Designing a minibinder for a Bacteroidales HD domain-containing protein

An arginine on one helix of the target, an HD domain-containing protein from Bacteroidales, meets both the first helix and the tail of a 63-residue minibinder. Its side chain offers a hydrocarbon stem for packing and a charged tip for hydrogen bonding.

Target sequence: MDKAKVMSQAEAEVMPVIMTFYEPGTPLTELLLTHSRLVAEKALDCMERHPELDLDAVEVARAALLHDIGIIRTDAKGIHCYGTEPYIRHGILGRAMLEEKGLQQEAMVCERHTGAGISAEEIEMAQMPLPVRDMLPQTMLEKLICYADKFYSKSGDPSKEKSPERIRTSLSRFGSASIERFDALRRLFG

Starting binder sequence: MTREELRKLADEFFEEAKKEPGKYYDLIESPGAANLFAAFLAERGISVEDIDPDIWEDALDYL

Structure prediction before any mutation:
Amino acid sequence: MDKAKVMSQAEAEVMPVIMTFYEPGTPLTELLLTHSRLVAEKALDCMERHPELDLDAVEVARAALLHDIGIIRTDAKGIHCYGTEPYIRHGILGRAMLEEKGLQQEAMVCERHTGAGISAEEIEMAQMPLPVRDMLPQTMLEKLICYADKFYSKSGDPSKEKSPERIRTSLSRFGSASIERFDALRRLFG
Amino acid sequence: MTREELRKLADEFFEEAKKEPGKYYDLIESPGAANLFAAFLAERGISVEDIDPDIWEDALDYL
């Protein structure tokens, strides 16, 4: 796979959508693009190690590049987001934004990528300000982006790839179900 | 404030979060957790702006 060509094509296809909502050259836009590119490259690396995955590389890169599009609507000042919504809503906000653009597959990646997925039970028990429904990755595309996303944070050093052990430690603070879901993703893409 | 002291405060923050799910609902990813941790510190008289930026970055990576 020529990752540079895949990334160039995917960026050409999605950049007009991103620039509908984001201003070029701002710290937020630079952080979004830095993070989403690292996630895309991680996802493509997983595909190279797992040739049995029946996924289109440009579709994977597009979904990765768009997965965090909703963050601009959230209140997360440490990553230059000055919206009004709780950060945890960035997935459903991204879904709504991309559905308006007719990008249904990419919209569902947004909703289902947070954490290692979030179940309706977890939303209710933690009293999260989210609709009480499962937001769990279902398709192989959704699972791959959810997995790749765990390796990079927008907080701290956004270029630093986390170890699986570090990811599991962070997920353990949320609960054992999240660890189990991440471990299942690792069996697919690790 | 040392890295170790701030990490200990982060551990205390997560222990308190287990007891108050409605207050600390936005923990699943670090940007949300960072916001709530900053609020936790402010309640205890600690302003993030007064923390050495390298020490704060270490805490963000730890979250």
């Amino acid at each position: 796979m020529d990752k540079a060509k895949v990334m160039s094509q995917a960026e050409a296809e999605v950049m007009p959508v991103i620039m509908t909502f984001y201003e070029p050259g701002t710290p937020l836009t630079e952080l979004l693009l830095t993070h989403s590119r690292l996630v895309a490259e991680k996802a493509l690396d997983c595909m190279e190690r797992h040739p049995e995955l029946d996924l289109d590389a440009v579709e994977v890169a597009r979904a990765a590049l768009l997965h965090d599009i909703g963050i601009i609507r959230t209140d997360a000042k440490g990553i230059h987001c000055y919206g009004t919504e709780p950060y945890i809503r960035h997935g459903i906000l991204g879904r709504a934004m991309l559905e308006e653009k007719g990008l249904q597959q990419e919209a569902m990646v947004c909703e289902r990528h947070t954490g290692a997925g979030i179940s309706a039970e977890e939303i209710e028990m933690a009293q999260m300000p989210l609709p009480v429904r499962d937001m769990l990755p279902q398709t192989m595309l959704e699972k791959l982006i959810c997995y790749a996303d765990k390796f990079y944070s927008k907080s701290g050093d956004p270029s630093k790839e986390k170890s699986p052990e570090r990811i599991r430690t962070s997920l353990s603070r949320f609960g054992s179900a999240s660890i189990e879901r991440f471990d299942a993703l690792r069996r697919l893409f690790g | 404030m040392t890295r170790e002291e701030l990490r200990k405060l982060a551990d205390e923050f997560f222990e308190e979060a287990k007891k108050e799910p409605g207050k600390y609902y936005d923990l699943i990813e670090s940007p949300g957790a960072a916001n709530l941790f900053a609020a936790f510190l402010a309640e205890r008289g600690i302003s993030v702006e007064d923390i050495d930026p390298d020490i704060w970055e270490d805490a963000l990576d730890y979250l």

All structures and binding outcomes here are computed predictions, with no measurements behind them. Each candidate carries swaps in the binder and is compared with the best design so far.

1. Would the D26A candidate outcompete the starting design? No, plausibly it would lose. Binder Asp26, in helix 2, rests against target Tyr87 and Ile88 and hydrogen-bonds to their backbone. Alanine makes no lasting contact, and binder Glu29 also loses its salt bridge to target Lys150. These losses probably loosen this part of the starting interface, and Asp26 stays.

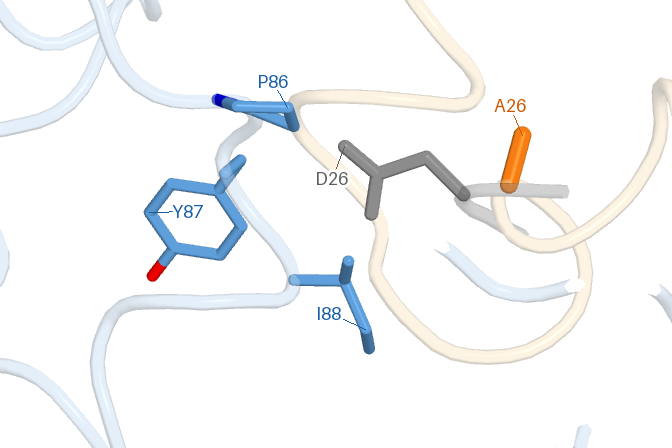
D26A beside target Tyr87 and Ile88, with the old side chain gray, the new one orange and target residues blue. Dashes in these pictures mark polar contacts in a single prediction; a bond that most other predictions lack is treated as absent in the text.

2. In which direction does E29K shift affinity? Downward; predicted affinity drops sharply. Binder Glu29, in a loop, touches target Thr114, hydrogen-bonds to the Gly115 backbone and pairs with Lys150. With lysine, no reliable binding arrangement emerges. Although target Asp149 is also close, this spot seems to suit a negative charge better than a positive one.

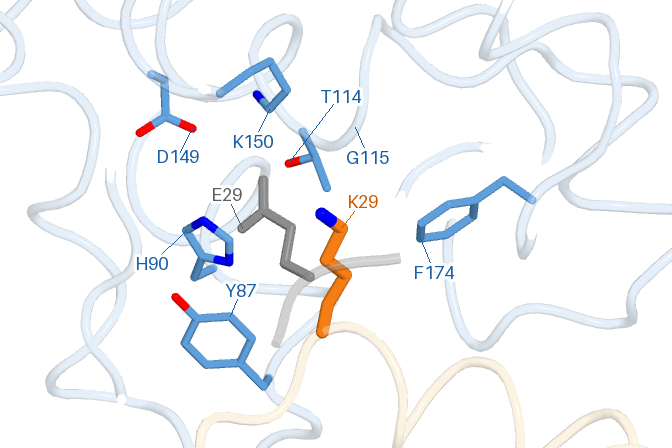
E29K among target Thr114, Gly115, Asp149 and Lys150.

3. Might the Y25M candidate bind more poorly? Yes, poorer binding is expected. Binder Tyr25, in helix 2, lies against target Pro86, Ile88 and Pro129. Methionine reaches toward target Ala126, Met128 and Phe174 instead, while binder Asp26 and Ile28 lose some packing. The rigid ring may seat this helix better than a flexible chain does.

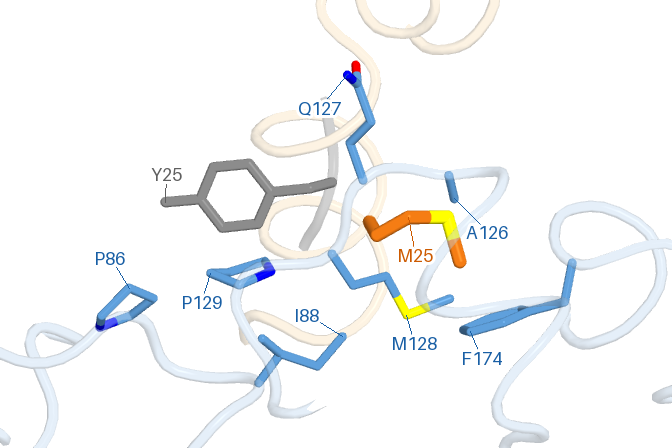
Y25M with target Ile88, Met128, Pro129 and Phe174.

4. Does I28S/D61W reduce affinity? No, predicted affinity stays about the same, and neither swap is kept. In binder helix 2, serine retains Ile28's contact with target Phe174 but gives up Ile88, Gly115 and Ile118. In helix 4, tryptophan trades Asp61's hydrogen bond to the target Asp157 backbone for packing against Lys160 and Lys162 and a backbone bond to Arg166. A gain at one site may offset a loss at the other.

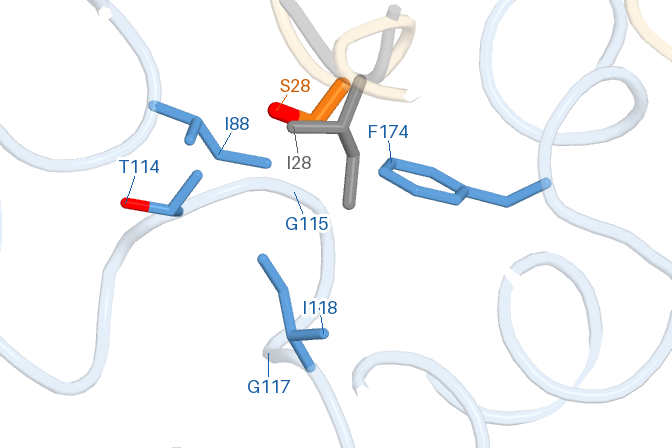
I28S near target Ile88, Ile118 and Phe174.

5. Would G32F/L63K outcompete the best design so far? No, it is predicted to lose badly. Binder Gly32, in helix 3, only grazes target Tyr87, and the binder's terminal Leu63 bonds through its backbone to target Arg173. The candidate finds no convincing fit. Phenylalanine might crowd the interface, or lysine might repel the arginine, but the effects cannot be separated.

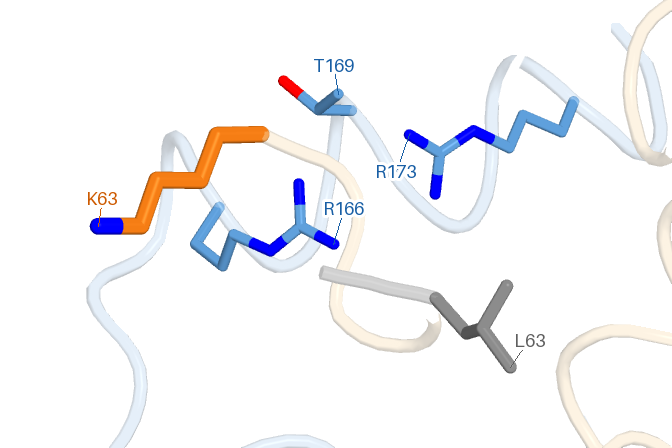
L63K, overlaid on the earlier design's pose, near target Arg166 and Arg173.

6. Which way does F14W/D26F/L60M/L63Q move affinity? Steeply downward, by prediction. Beforehand, binder Phe14 and Leu63 meet target Arg173, binder Asp26 holds target Tyr87 and Ile88, and binder Leu60 touches target Ser155 and Gly156. Afterward, the binder's placement is too uncertain to read new contacts, and no single swap can be blamed.

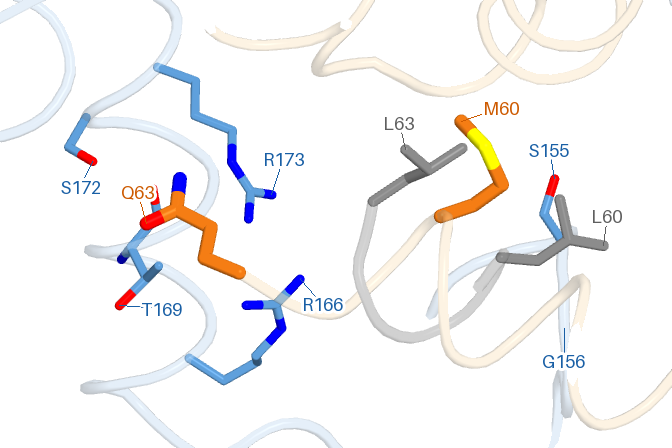
L63Q/L60M, overlaid on the earlier design's pose, near target Ser155, Gly156 and Arg173.

7. Might L60M alone weaken binding? No, modelled binding is similar. In binder helix 4, methionine keeps leucine's contact with target Ser155 but not Gly156, while binder Ser30 gains a hydrogen bond to that serine. Either hydrophobic side chain seems acceptable beside this loop, and leucine stays.

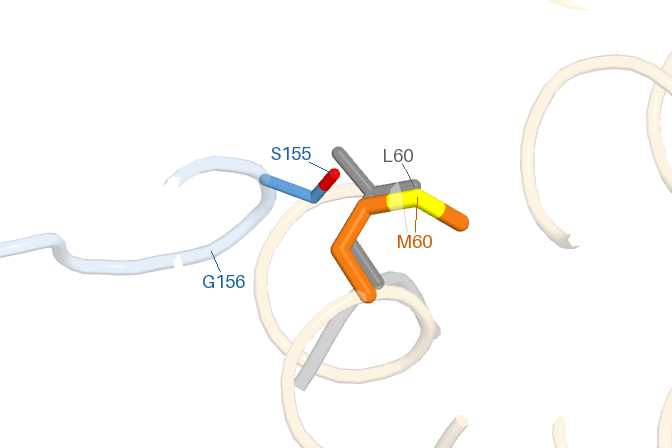
L60M beside target Ser155 and Gly156.

8. Does S30P/I55V reduce affinity? No, it raises predicted affinity, and both swaps carry forward. Binder Ser30 hydrogen-bonds to target Ser153, whereas proline packs against it. Binder Glu29 gains contact with target Tyr87 and His90, and binder Tyr25 leaves target Pro86. Proline may stiffen the start of helix 3, though I55V in helix 4 could contribute without steadily touching the target.

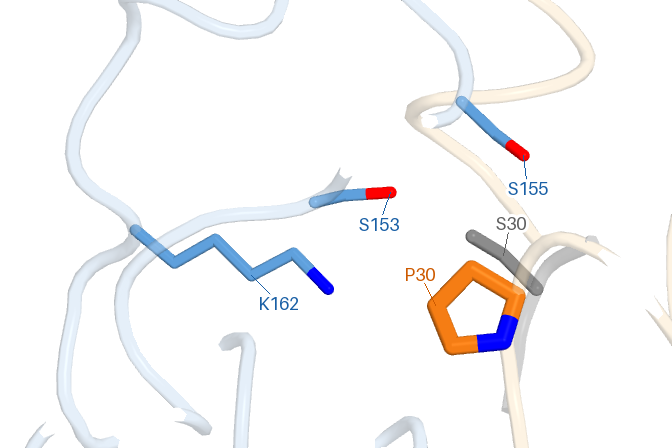
S30P near target Ser153, Ser155 and Lys162.

9. Would K18R outcompete the best design so far? Plausibly not; they are predicted to be evenly matched. The swap preserves the charge in binder helix 1, and neither side chain holds a target contact in this setting. Lysine stays.

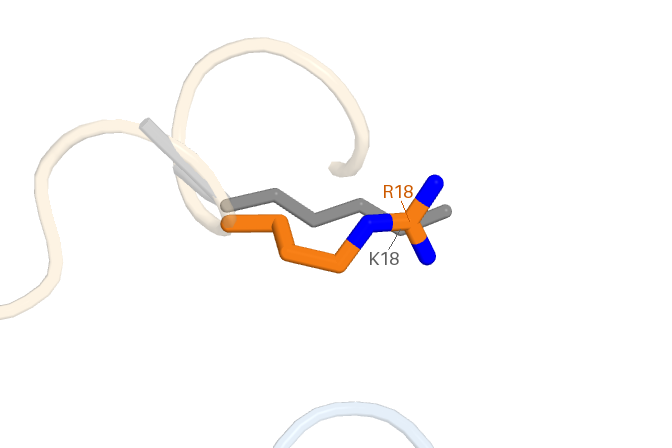
K18R, with no target residue close enough to draw.

10. In which direction does A38V shift affinity? Upward; computed affinity rises, and valine is kept. Neither residue at this helix 3 position steadily contacts the target. Binder Glu29 even loses its packing with target Tyr87 and His90, as does binder Leu60 with target Ser155. The contacts do not explain the gain.

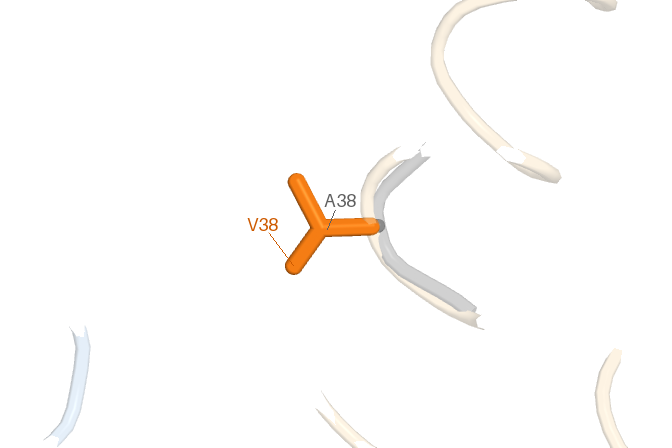
A38V, with no target residue within drawing distance.

11. Might Y25F/D26L/L63S bind more poorly? Yes, far poorer binding is expected. Binder Tyr25 had nestled against target Pro86, Ile88, Met128 and Pro129, binder Asp26 had bonded to the target Ile88 backbone, and binder Leu63 had only brushed the target. The candidate has no dependable bound arrangement. Removing neighbouring polar groups from helix 2 may matter, but so may the altered tail.

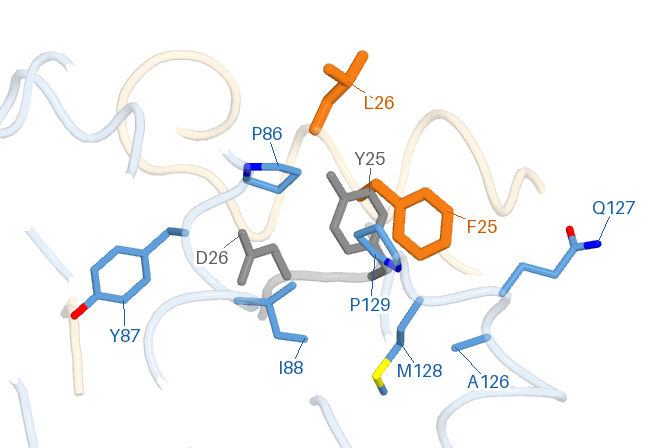
Y25F/D26L near target Tyr87, Ile88, Met128 and Pro129.

12. Does R3K/F13A/K18R/Y24I reduce affinity? No, modelled affinity rises, and all four swaps are kept. None of these positions had a steady target contact, and binder Lys3 and Ala13 still have none. Binder Arg18 now hydrogen-bonds to the backbone of target Ser172 and Arg173, while Ile24, in binder helix 2, meets the nonpolar target Ala126 and Phe174. Binder Pro21 and Leu27 gain packing, and Asp26 lets go of target Ile88. Since K18R alone changed little, any benefit from it probably depends on the accompanying swaps or the earlier A38V.

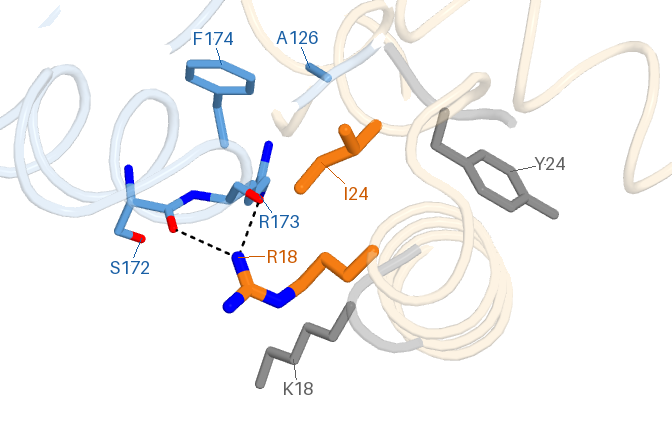
K18R/Y24I with target Ala126, Ser172, Arg173 and Phe174.

13. Would F14Y/P21A/E57D/D61Y outcompete the best design so far? No, it is predicted to fall far behind. Binder Tyr14 adds a hydrogen bond to the target Arg173 backbone, and binder Tyr61 exchanges the bond to target Asp157 for packing with Lys160, Lys162 and Arg166. However, binder loop residue Ala21 mostly loses proline's hold on target Ala126 and Gln127, and the shorter binder Asp57 scarcely reaches target Gly156. Binder Arg18 and Leu27 also lose contacts. Together, these losses appear to outweigh the gains.

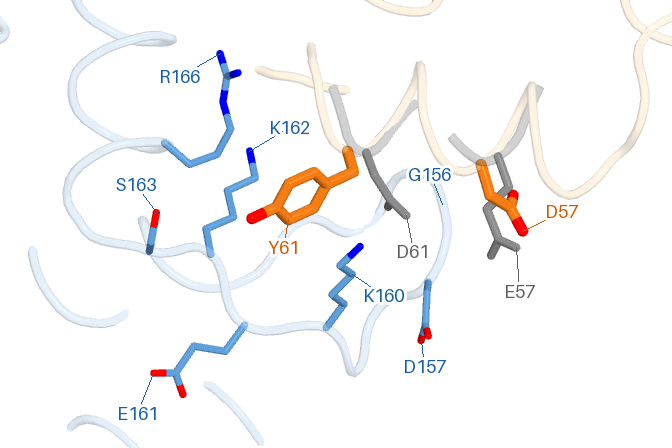
D61Y/E57D near target Gly156, Asp157, Lys160, Lys162 and Arg166.

14. Which way does D26F/E57Q/A59L move affinity? Upward; a rise is expected, and the swaps carry forward. In binder helix 4, Glu57 touched target Gly156 and sat near the like-charged Asp157, whereas neutral glutamine only skims them. Binder positions 26 and 59 have no steady contact before or after, and binder Pro30 and Leu60 lose some packing. Relief of repulsion is a plausible cause, though E57Q is not tested alone.

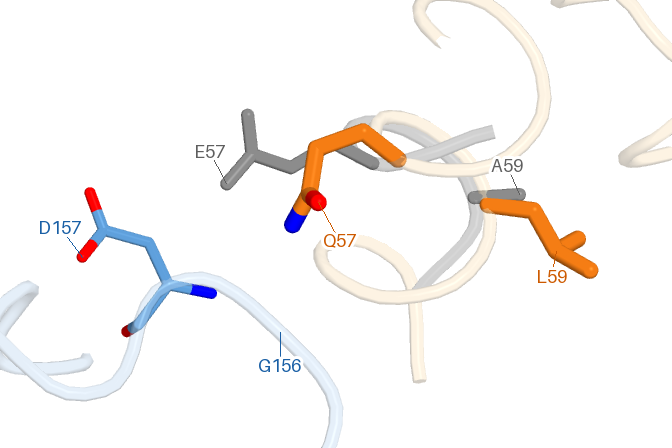
E57Q/A59L near target Gly156 and Asp157.

15. Might Y25F/F40Y/S47D/L63F bind more poorly? Yes, weaker binding is predicted. Binder Phe25 keeps tyrosine's packing with target Ile88, Met128 and Pro129, and binder Phe63 keeps leucine's backbone bonds to target Ser170 and Arg173. Binder positions 40, in helix 3, and 47, in a loop, remain off the interface. These unchanged contacts leave the decline unexplained.

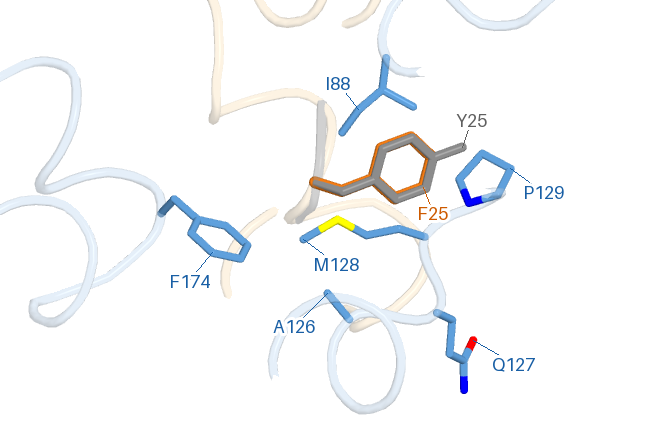
Y25F beside target Ile88, Met128 and Pro129.

The best design overall is candidate 14, which carries R3K/F13A/K18R/Y24I/D26F/S30P/A38V/I55V/E57Q/A59L. It is predicted to bind far better than the start, with a confidently modelled interface.

Final binder sequence: MTKEELRKLADEAFEEARKEPGKIYFLIEPPGAANLFVAFLAERGISVEDIDPDVWQDLLDYL

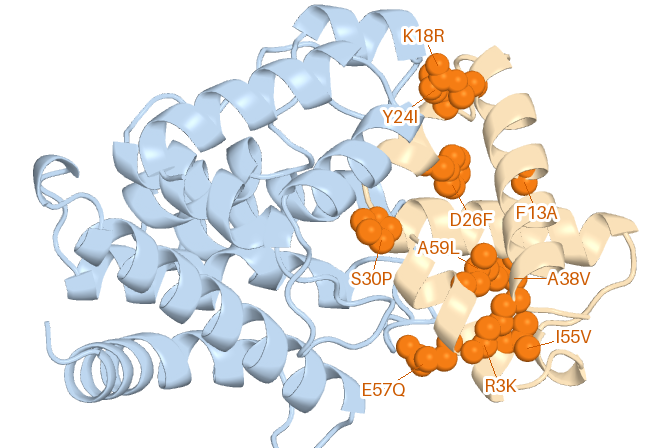
The final complex, with the target pale blue, the binder pale orange and side chains that differ from the start as orange spheres.

The predictions favor a hydrophobic face on binder helix 2, where Ile24, Tyr25 and Ile28 cover target Ile88, Ile118, Ala126, Met128, Pro129 and Phe174, with binder Pro21 alongside. They favor acidic binder Glu29 by target Gly115, followed by Pro30, Pro31 against target Ile79 and Tyr87, and polar Asn35 bonding to the target Asp75 backbone. Target Arg173 is held by packing from binder Phe14 and Leu27 and by hydrogen bonds from binder Arg18 and the tail's backbone. Valine is favored at binder position 38 and, less certainly, a neutral side chain at 57.

They argue against lysine at binder position 29, methionine at 25, and removing Asp26 while it still bonds to the target backbone. Phenylalanine at binder position 25 or 32 and replacements for Leu63 also deserve caution, although each appears only alongside other swaps.